Designing a minibinder against ribosomal protein uL10

The target is large ribosomal subunit protein uL10 from Verrucomicrobiota.

Target sequence: MNADKQLIIDGILERLNSSPFVIVTEYTGITVKQFSELRRRLRETGARCEVAKNSFVKRAFHAVNAPTEIDATLKGQNAIVTGESDICAAAKVLRDFAKESSKGAIRSGLLDGVFLSADDVRGLADLPPRPVLLAQLLGVLQAPGAKLVRTINEPGTALARVLKAKADKDAA

Starting binder: SERRREELLERAREILQELFIEQRKRFKEEYGGRASPIVESVFYRMLSEILDEAYEAFKEELDQ

The two are predicted to dock like this:
């Protein structure tokens, strides 16, 4: 093995081992300006996007015993998206970017070692983001006629206050 | 008192459990049949994490 090639593969391995998820996305036809914008938007979610040669990515996936289904998805020009944060946020960015540019199809992913189809990744992008879910929970606690909250007690009121504080913090 | 603290914690757990059940029902109504088991498990994990955080914050408020 060429030492330079192994350094590249080892870098991919480090990212795979430190990230709970990977998304494989096509970047064929994306301009440098568009790719810079994609990187910026992913960075806001705590994710990173790196172009990598499919053979190196495949070697890295095999080294971590990734499901073999992902090998078939490594065709064409791909980038890998990794991060410590919310896979749903990263998937949403990729979905929105693909819709806006008409380029950059989601190919597949991994979550905690489990294979994700392109449809699975798109389904994750459709899940409500944390602020929306927090608002929905708060709405249930504070709804007029809510049985839970109408039993006047400190826990119900305190939980509503805590959820509101978390929602306000996330919106900042 | 210790007894009142335990009663309040139990009430909080009951409220959070009912929230989880209601949100699961809502999810199945909005996404049922179209969401794979993997997508469902991620949603339930997100929901559980939020509810656990709320519970821990509530406990901290009780302990001042």
């Amino acid at each position: 093995m060429n030492a330079d090639k192994q350094l590249i593969i080892d870098g991919i391995l480090e990212r795979l081992n430190s990230s709970p998820f990977v998304i494989v996305t096509e970047y064929t036809g994306i301009t440098v300006k568009q790719f810079s914008e994609l990187r910026r938007r992913l960075r806001e979610t705590g994710a990173r996007c790196e172009v990598a040669k499919n053979s190196f990515v495949k070697r890295a996936f095999h080294a971590v015993n990734a499901p073999t289904e992902i090998d078939a998805t490594l065709k064409g020009q791909n980038a890998i998206v990794t991060g410590e944060s919310d896979i749903c946020a990263a998937a949403k960015v990729l979905r929105d970017f693909a819709k806006e540019s008409s380029k950059g199809a989601i190919r597949s992913g991994l979550l905690d070692g489990v294979f994700l189809s392109a449809d699975d990744v798109r389904g994750l992008a459709d899940l409500p983001p944390r602020p929306v879910l927090l608002a929905q929970l708060l709405g249930v606690l504070q709804a007029p006629g809510a049985k839970l909250v109408r039993t006047i007690n400190e826990p119900g009121t305190a939980l509503a206050r805590v959820l509101k504080a978390k929602a306000d913090k996330d919106a900042a | 008192s210790e007894r009142r603290r335990e009663e309040l914690l139990e009430r909080a757990r009951e409220i959070l459990q009912e929230l989880f059940i209601e949100q699961r029902k809502r999810f199945k109504e909005e996404y049922g049949g179209r969401a794979s088991p993997i997508v469902e498990s991620v949603f339930y994990r997100m929901l559980s994490e939020i509810l656990d955080e709320a519970y821990e914050a509530f406990k901290e408020e009780l302990d001042q």

Every effect on binding described here, like every structure, is a computed prediction rather than a laboratory measurement.

In a word, the prediction for E18D+A54G is neutral against the baseline, our best design so far and for now the starting binder. In the binder's first helix, D18 keeps E18's contact with target L148. In its second, glycine removes the methyl group that rests on target L163. Neither mutation is kept.

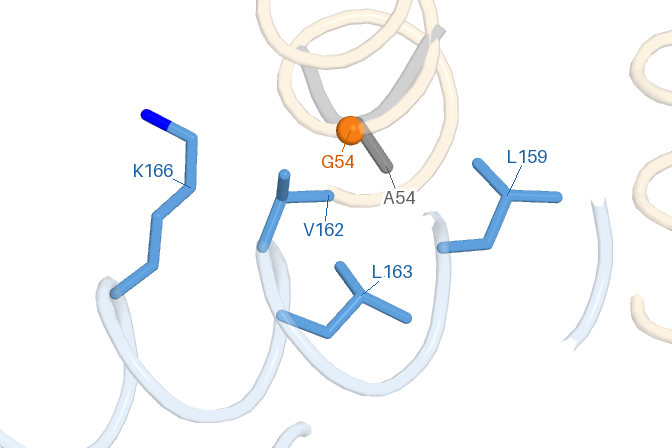
A54G near target V162 and L163, with the old side chain gray, the new residue orange and target residues blue. The close-ups each come from a single predicted structure, whose polar contacts are dashed; the text counts only contacts that most of the models share.

The A12L+R45K+I50E design shows reduced predicted binding and is dropped. L12 finds no steady partner, K45 loses the salt bridge to target D112, and E50 only grazes target R130, L133 and L134, where isoleucine fits snugly. A charge beside those leucines is a plausible cause.

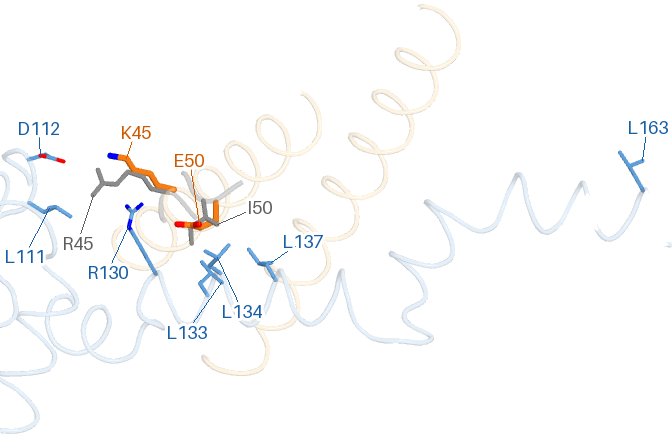
I50E and R45K with target D112, R130, L133 and L134.

Set against the baseline, R26L+Y31R+I38L is predicted to be equivalent and is not kept. Position 26 lets go of target Q136, and position 31 loses its hydrogen bond to the backbone of target D126, while L38 reaches target V114 as well as L116. These changes may cancel, or each may matter little.

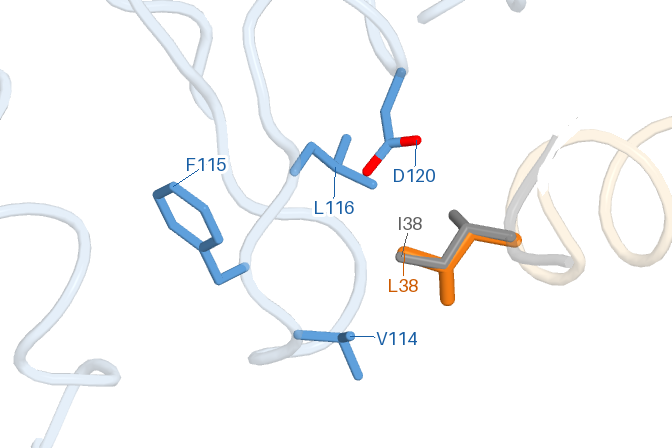
I38L beside target V114 and L116.

What E18Y+A54T produces is tighter predicted binding, and it becomes the baseline. Position 18 trades target L148 for V140, while T54 holds target L163 and adds V162. An aromatic ring and a branched side chain both offer surface to these nonpolar partners, so either could be responsible.

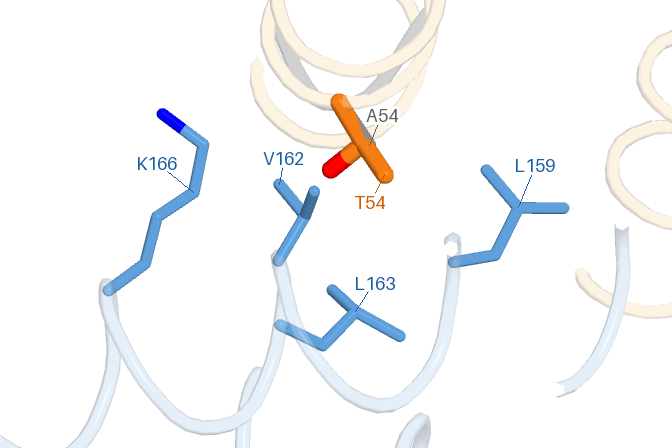
A54T among target L159, V162, L163 and K166.

For I38M, the computed verdict is neutral. Near the start of the second helix, methionine keeps target L116 and extends to V114 and D120. Touching more of the target need not improve a design, and I38 stays.

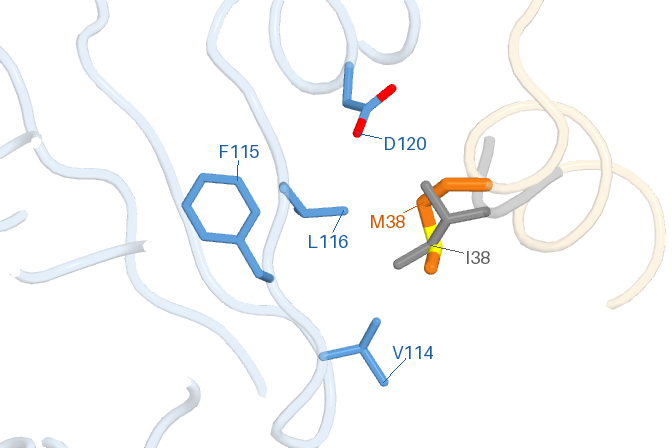
I38M with target V114, L116 and D120.

Summed up in a word, the prediction for F43Y is better, and it joins the baseline. Both rings lie against target L127, P128 and L133, and the added hydroxyl shows no hydrogen bond to the target. Elsewhere, binder I15 gains target V149 and binder F27 loses target L127. These contacts do not clearly explain the gain.

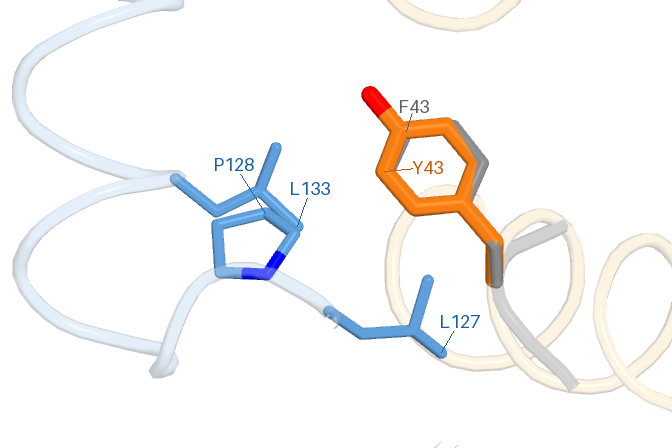
F43Y against target L127, P128 and L133.

The L51E+E53T+E61F design shows greatly reduced predicted binding and is discarded. E51 gives up leucine's contact with target L137. T53 replaces salt bridges to target R130 and K166 with a hydrogen bond to K166, and F61 leans on target A158 and R161 without the former salt bridge. The second helix probably suffers from both misplaced charge and lost charge pairing.

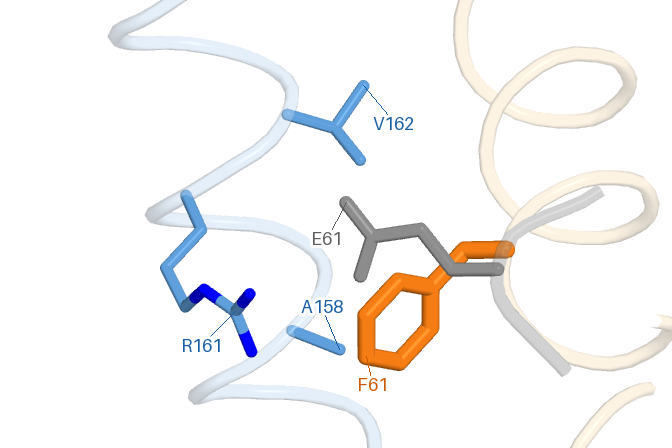
E61F beside target A158, R161 and V162.

Compared with the baseline, I15W+L19I is predicted to be far worse and is dropped. I15 nestles against target V149, P155 and L159, whereas tryptophan spreads over a different patch, including L141, A146 and R150, and hydrogen bonds to target N153. Position 19 exchanges target V140 for L137. The bulky ring or the altered branching may disturb a close fit, though the contacts alone do not explain so large a loss.

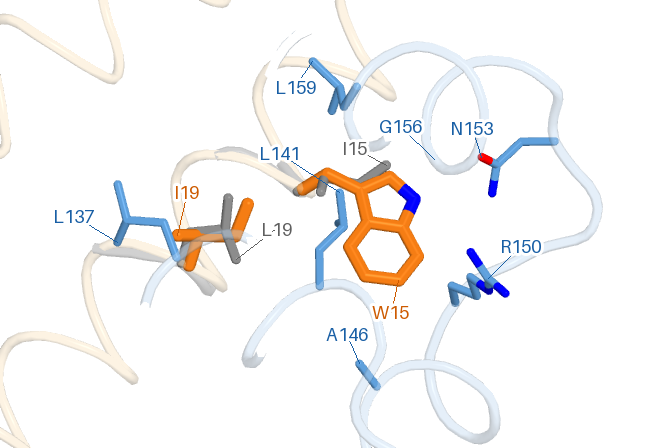
I15W and L19I with target L137, L141, N153 and L159.

What Y18F+Y31L+F58L produces is essentially unaltered predicted binding, so the baseline stands. F18 loosens from target V140 and A146, L31 cannot hydrogen bond to target D126, and L58 retains target L159 but not P155 or A158. Remaining hydrophobic may soften these losses.

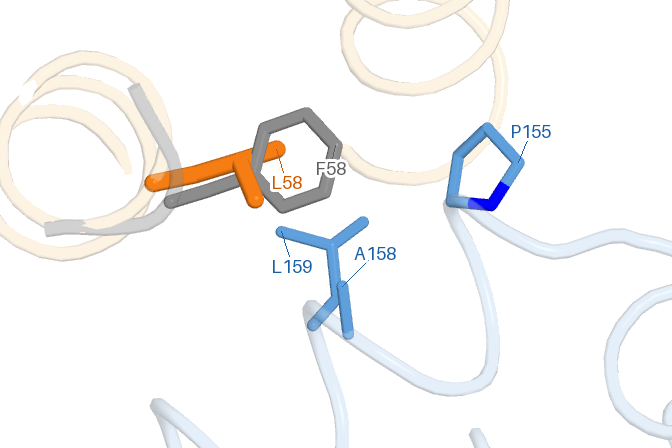
F58L near target P155, A158 and L159.

For E14R+Q23M+I38P, the computed verdict is a gain, and all three are carried forward. Position 14 has no lasting target contact before or after. M23 gives up a hydrogen bond to target Q136 but lies against Q136 and L137, and P38 keeps target L116. Methionine may suit this largely nonpolar patch, and proline often fits a helix's first turn, but their contributions cannot be separated.

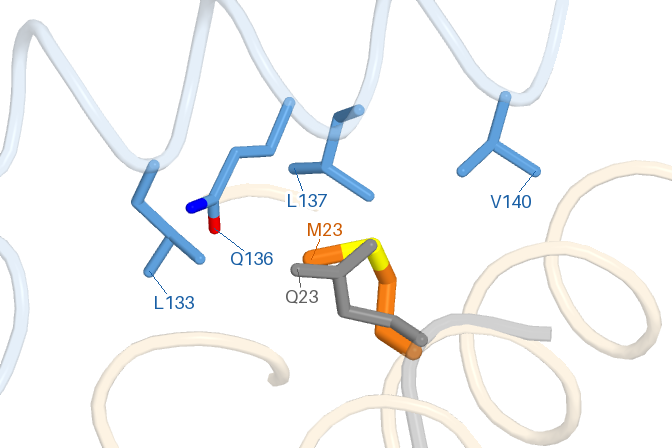
Q23M among target L133, Q136, L137 and V140.

In brief, the prediction for L19S+M23I is far worse, and the pair is rejected. L19 fills the space beside target L137, V140 and L141, which small, polar serine scarcely reaches. I23 exchanges target Q136 for V140, and binder L47 and I50 both lose target L137. This suggests a hydrophobic cluster loosening across both helices.

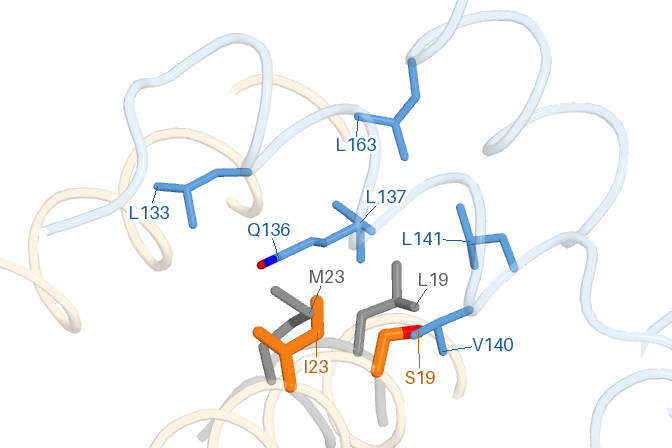
M23I and L19S with target L137, V140 and L141.

The L8M+Y31W design shows roughly unchanged predicted binding and is not adopted. M8 keeps target P155 and adds E154. W31 replaces the backbone hydrogen bond with ring contacts to target G123, D126 and L127, perhaps an even exchange.

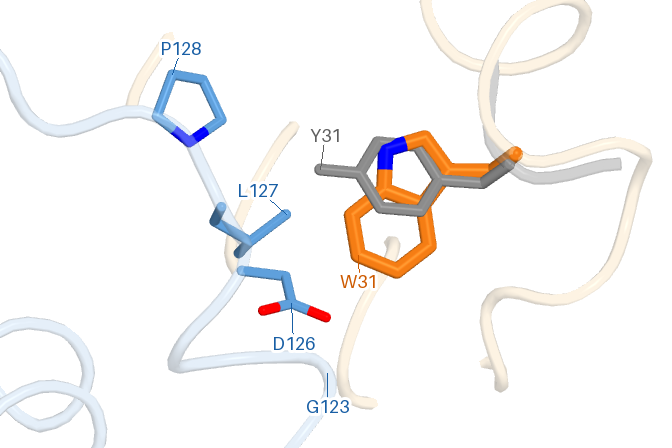
Y31W beside target G123, D126 and L127.

Against the baseline, S36E+A57K is predicted to be far worse and is discarded. In the baseline, S36 in the binder's loop hydrogen bonds to target D120, and A57 just brushes target V162. The new design cannot be placed reliably, so repulsion between E36 and target D120, or crowding by lysine, remains conjecture.

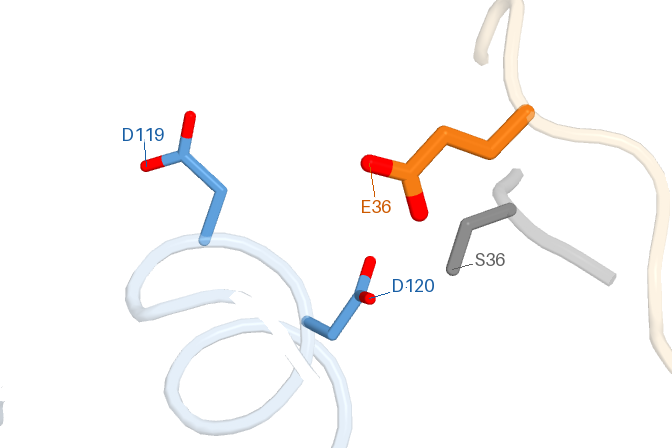
S36E near target D119 and D120, with the new design laid onto the baseline's pose.

What L47H produces is much weaker predicted binding, so leucine stays. Histidine still meets target L137 and adds L133, but binder L19, F27 and Y43 lose target L137, L127 and L133, respectively. This lone mutation suggests that a polar ring in the middle of the second helix unsettles the surrounding hydrophobic fit.

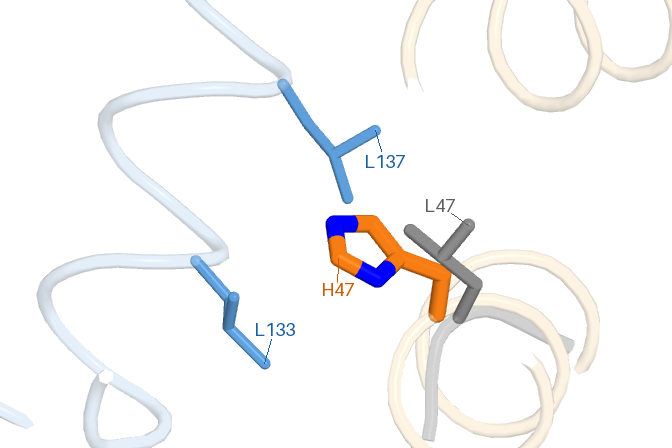
L47H against target L133 and L137.

For M46Q, the computed verdict is neutral, and M46 remains. Methionine rests on target L133, which glutamine only skims. Position 46 thus appears to accept some polarity, perhaps because it is less central than its neighbor.

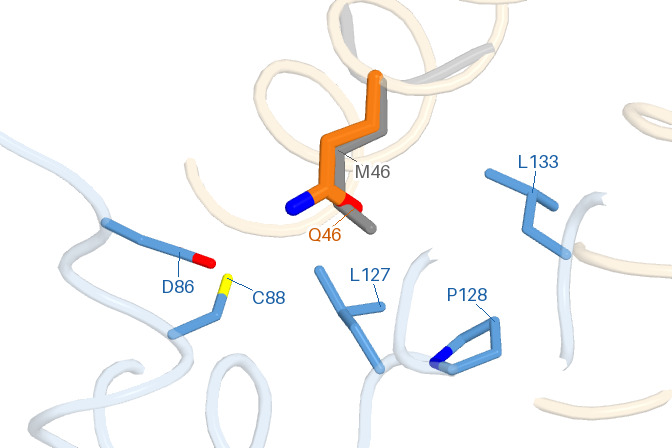
M46Q near target C88, L127, P128 and L133.

Put briefly, the prediction for R4Y+F27H+R45M is far worse, and none is kept. In the baseline, R4 forms a salt bridge with target E154, F27 sits against target L127, and R45 hardly reaches target D112. The new binding position is too uncertain to interpret, although lost positive charges or a more polar ring could contribute.

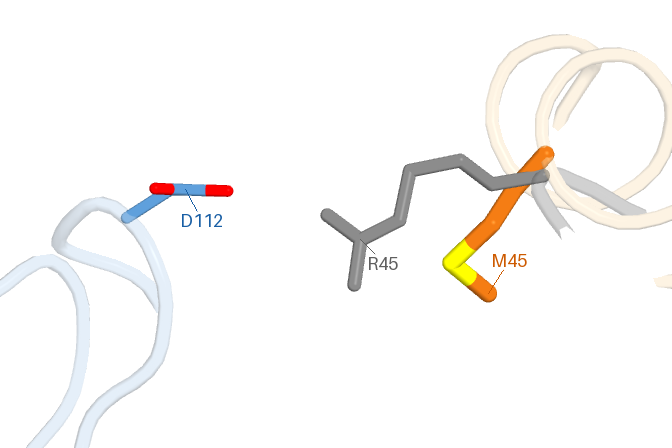
R45M near target D112, with the new design laid onto the baseline's pose.

The R26E+Y43L+F58S design shows sharply reduced predicted binding and is dropped. The binder shifts, with position 26 leaving target V140, position 43 leaving target L127, P128 and L133, and position 58 leaving target P155, A158 and L159. Removing two widely spaced rings may unseat the second helix, though the charge reversal could also matter.

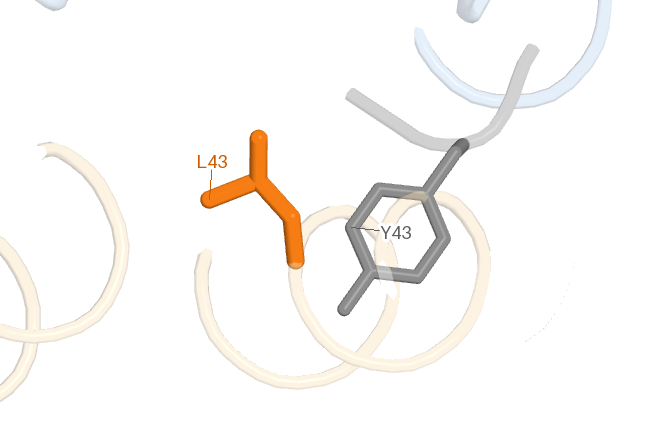
Y43L with the old binder laid onto the new pose, where no target residue is close enough to draw.

Relative to the baseline, L8I+Y31F is predicted to be equivalent and is not kept. I8 preserves the contact with target P155, while F31 lacks the hydroxyl for bonding to target D126. Binder R11 gains a hydrogen bond to target N153, which might compensate.

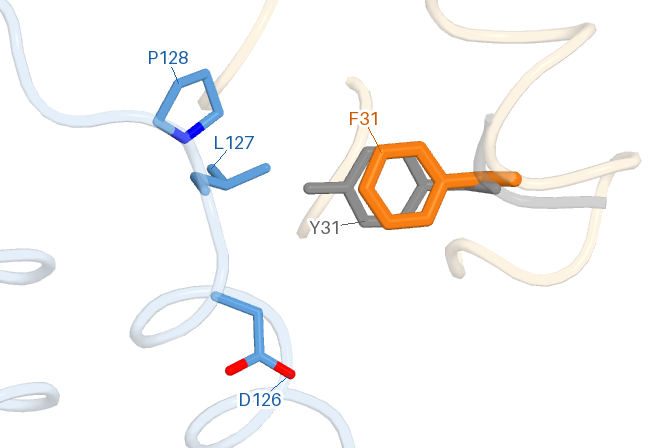
Y31F beside target D126, L127 and P128.

The best design overall carries E14R+E18Y+Q23M+I38P+F43Y+A54T and is predicted to bind far better than the start, with a confidently modelled interface.

Final binder: SERRREELLERARRILQYLFIEMRKRFKEEYGGRASPPVESVYYRMLSEILDETYEAFKEELDQ

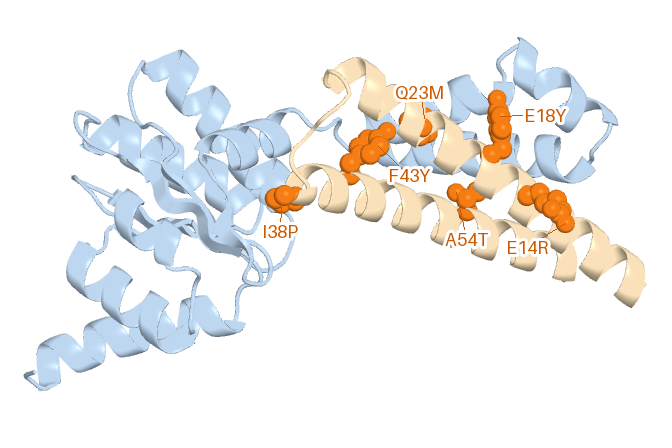
The final complex, with the target pale blue, the binder pale orange and side chains that differ from the start as orange spheres.

The predictions favor a continuous hydrophobic face across both binder helices. At its center, binder L19, M23, L47, I50 and L51 cover target L133, L134, L137, V140 and L141. On one side, binder Y43, preferred over phenylalanine, meets target L127 and P128. On the other, binder I15 and F58 meet target P155 and L159. Binder Y18, T54, R14, M23 and P38 are favored only as members of their groups.

Around that face, the favored design keeps salt bridges from binder R4, E53 and E61 to target E154, R130 and R161, respectively, and a hydrogen bond from binder S36 to target D120. Binder positions 8, 31 and 38 tolerate varied side chains, and 46 accepts glutamine. The predictions argue most directly against histidine at 47. Less certainly, since the mutations come in combinations, they disfavor polar residues at 19, 27, 50, 51 and 58, tryptophan at 15, losing the ring at 43, an acid at 36 and removal of the outer charge pairs.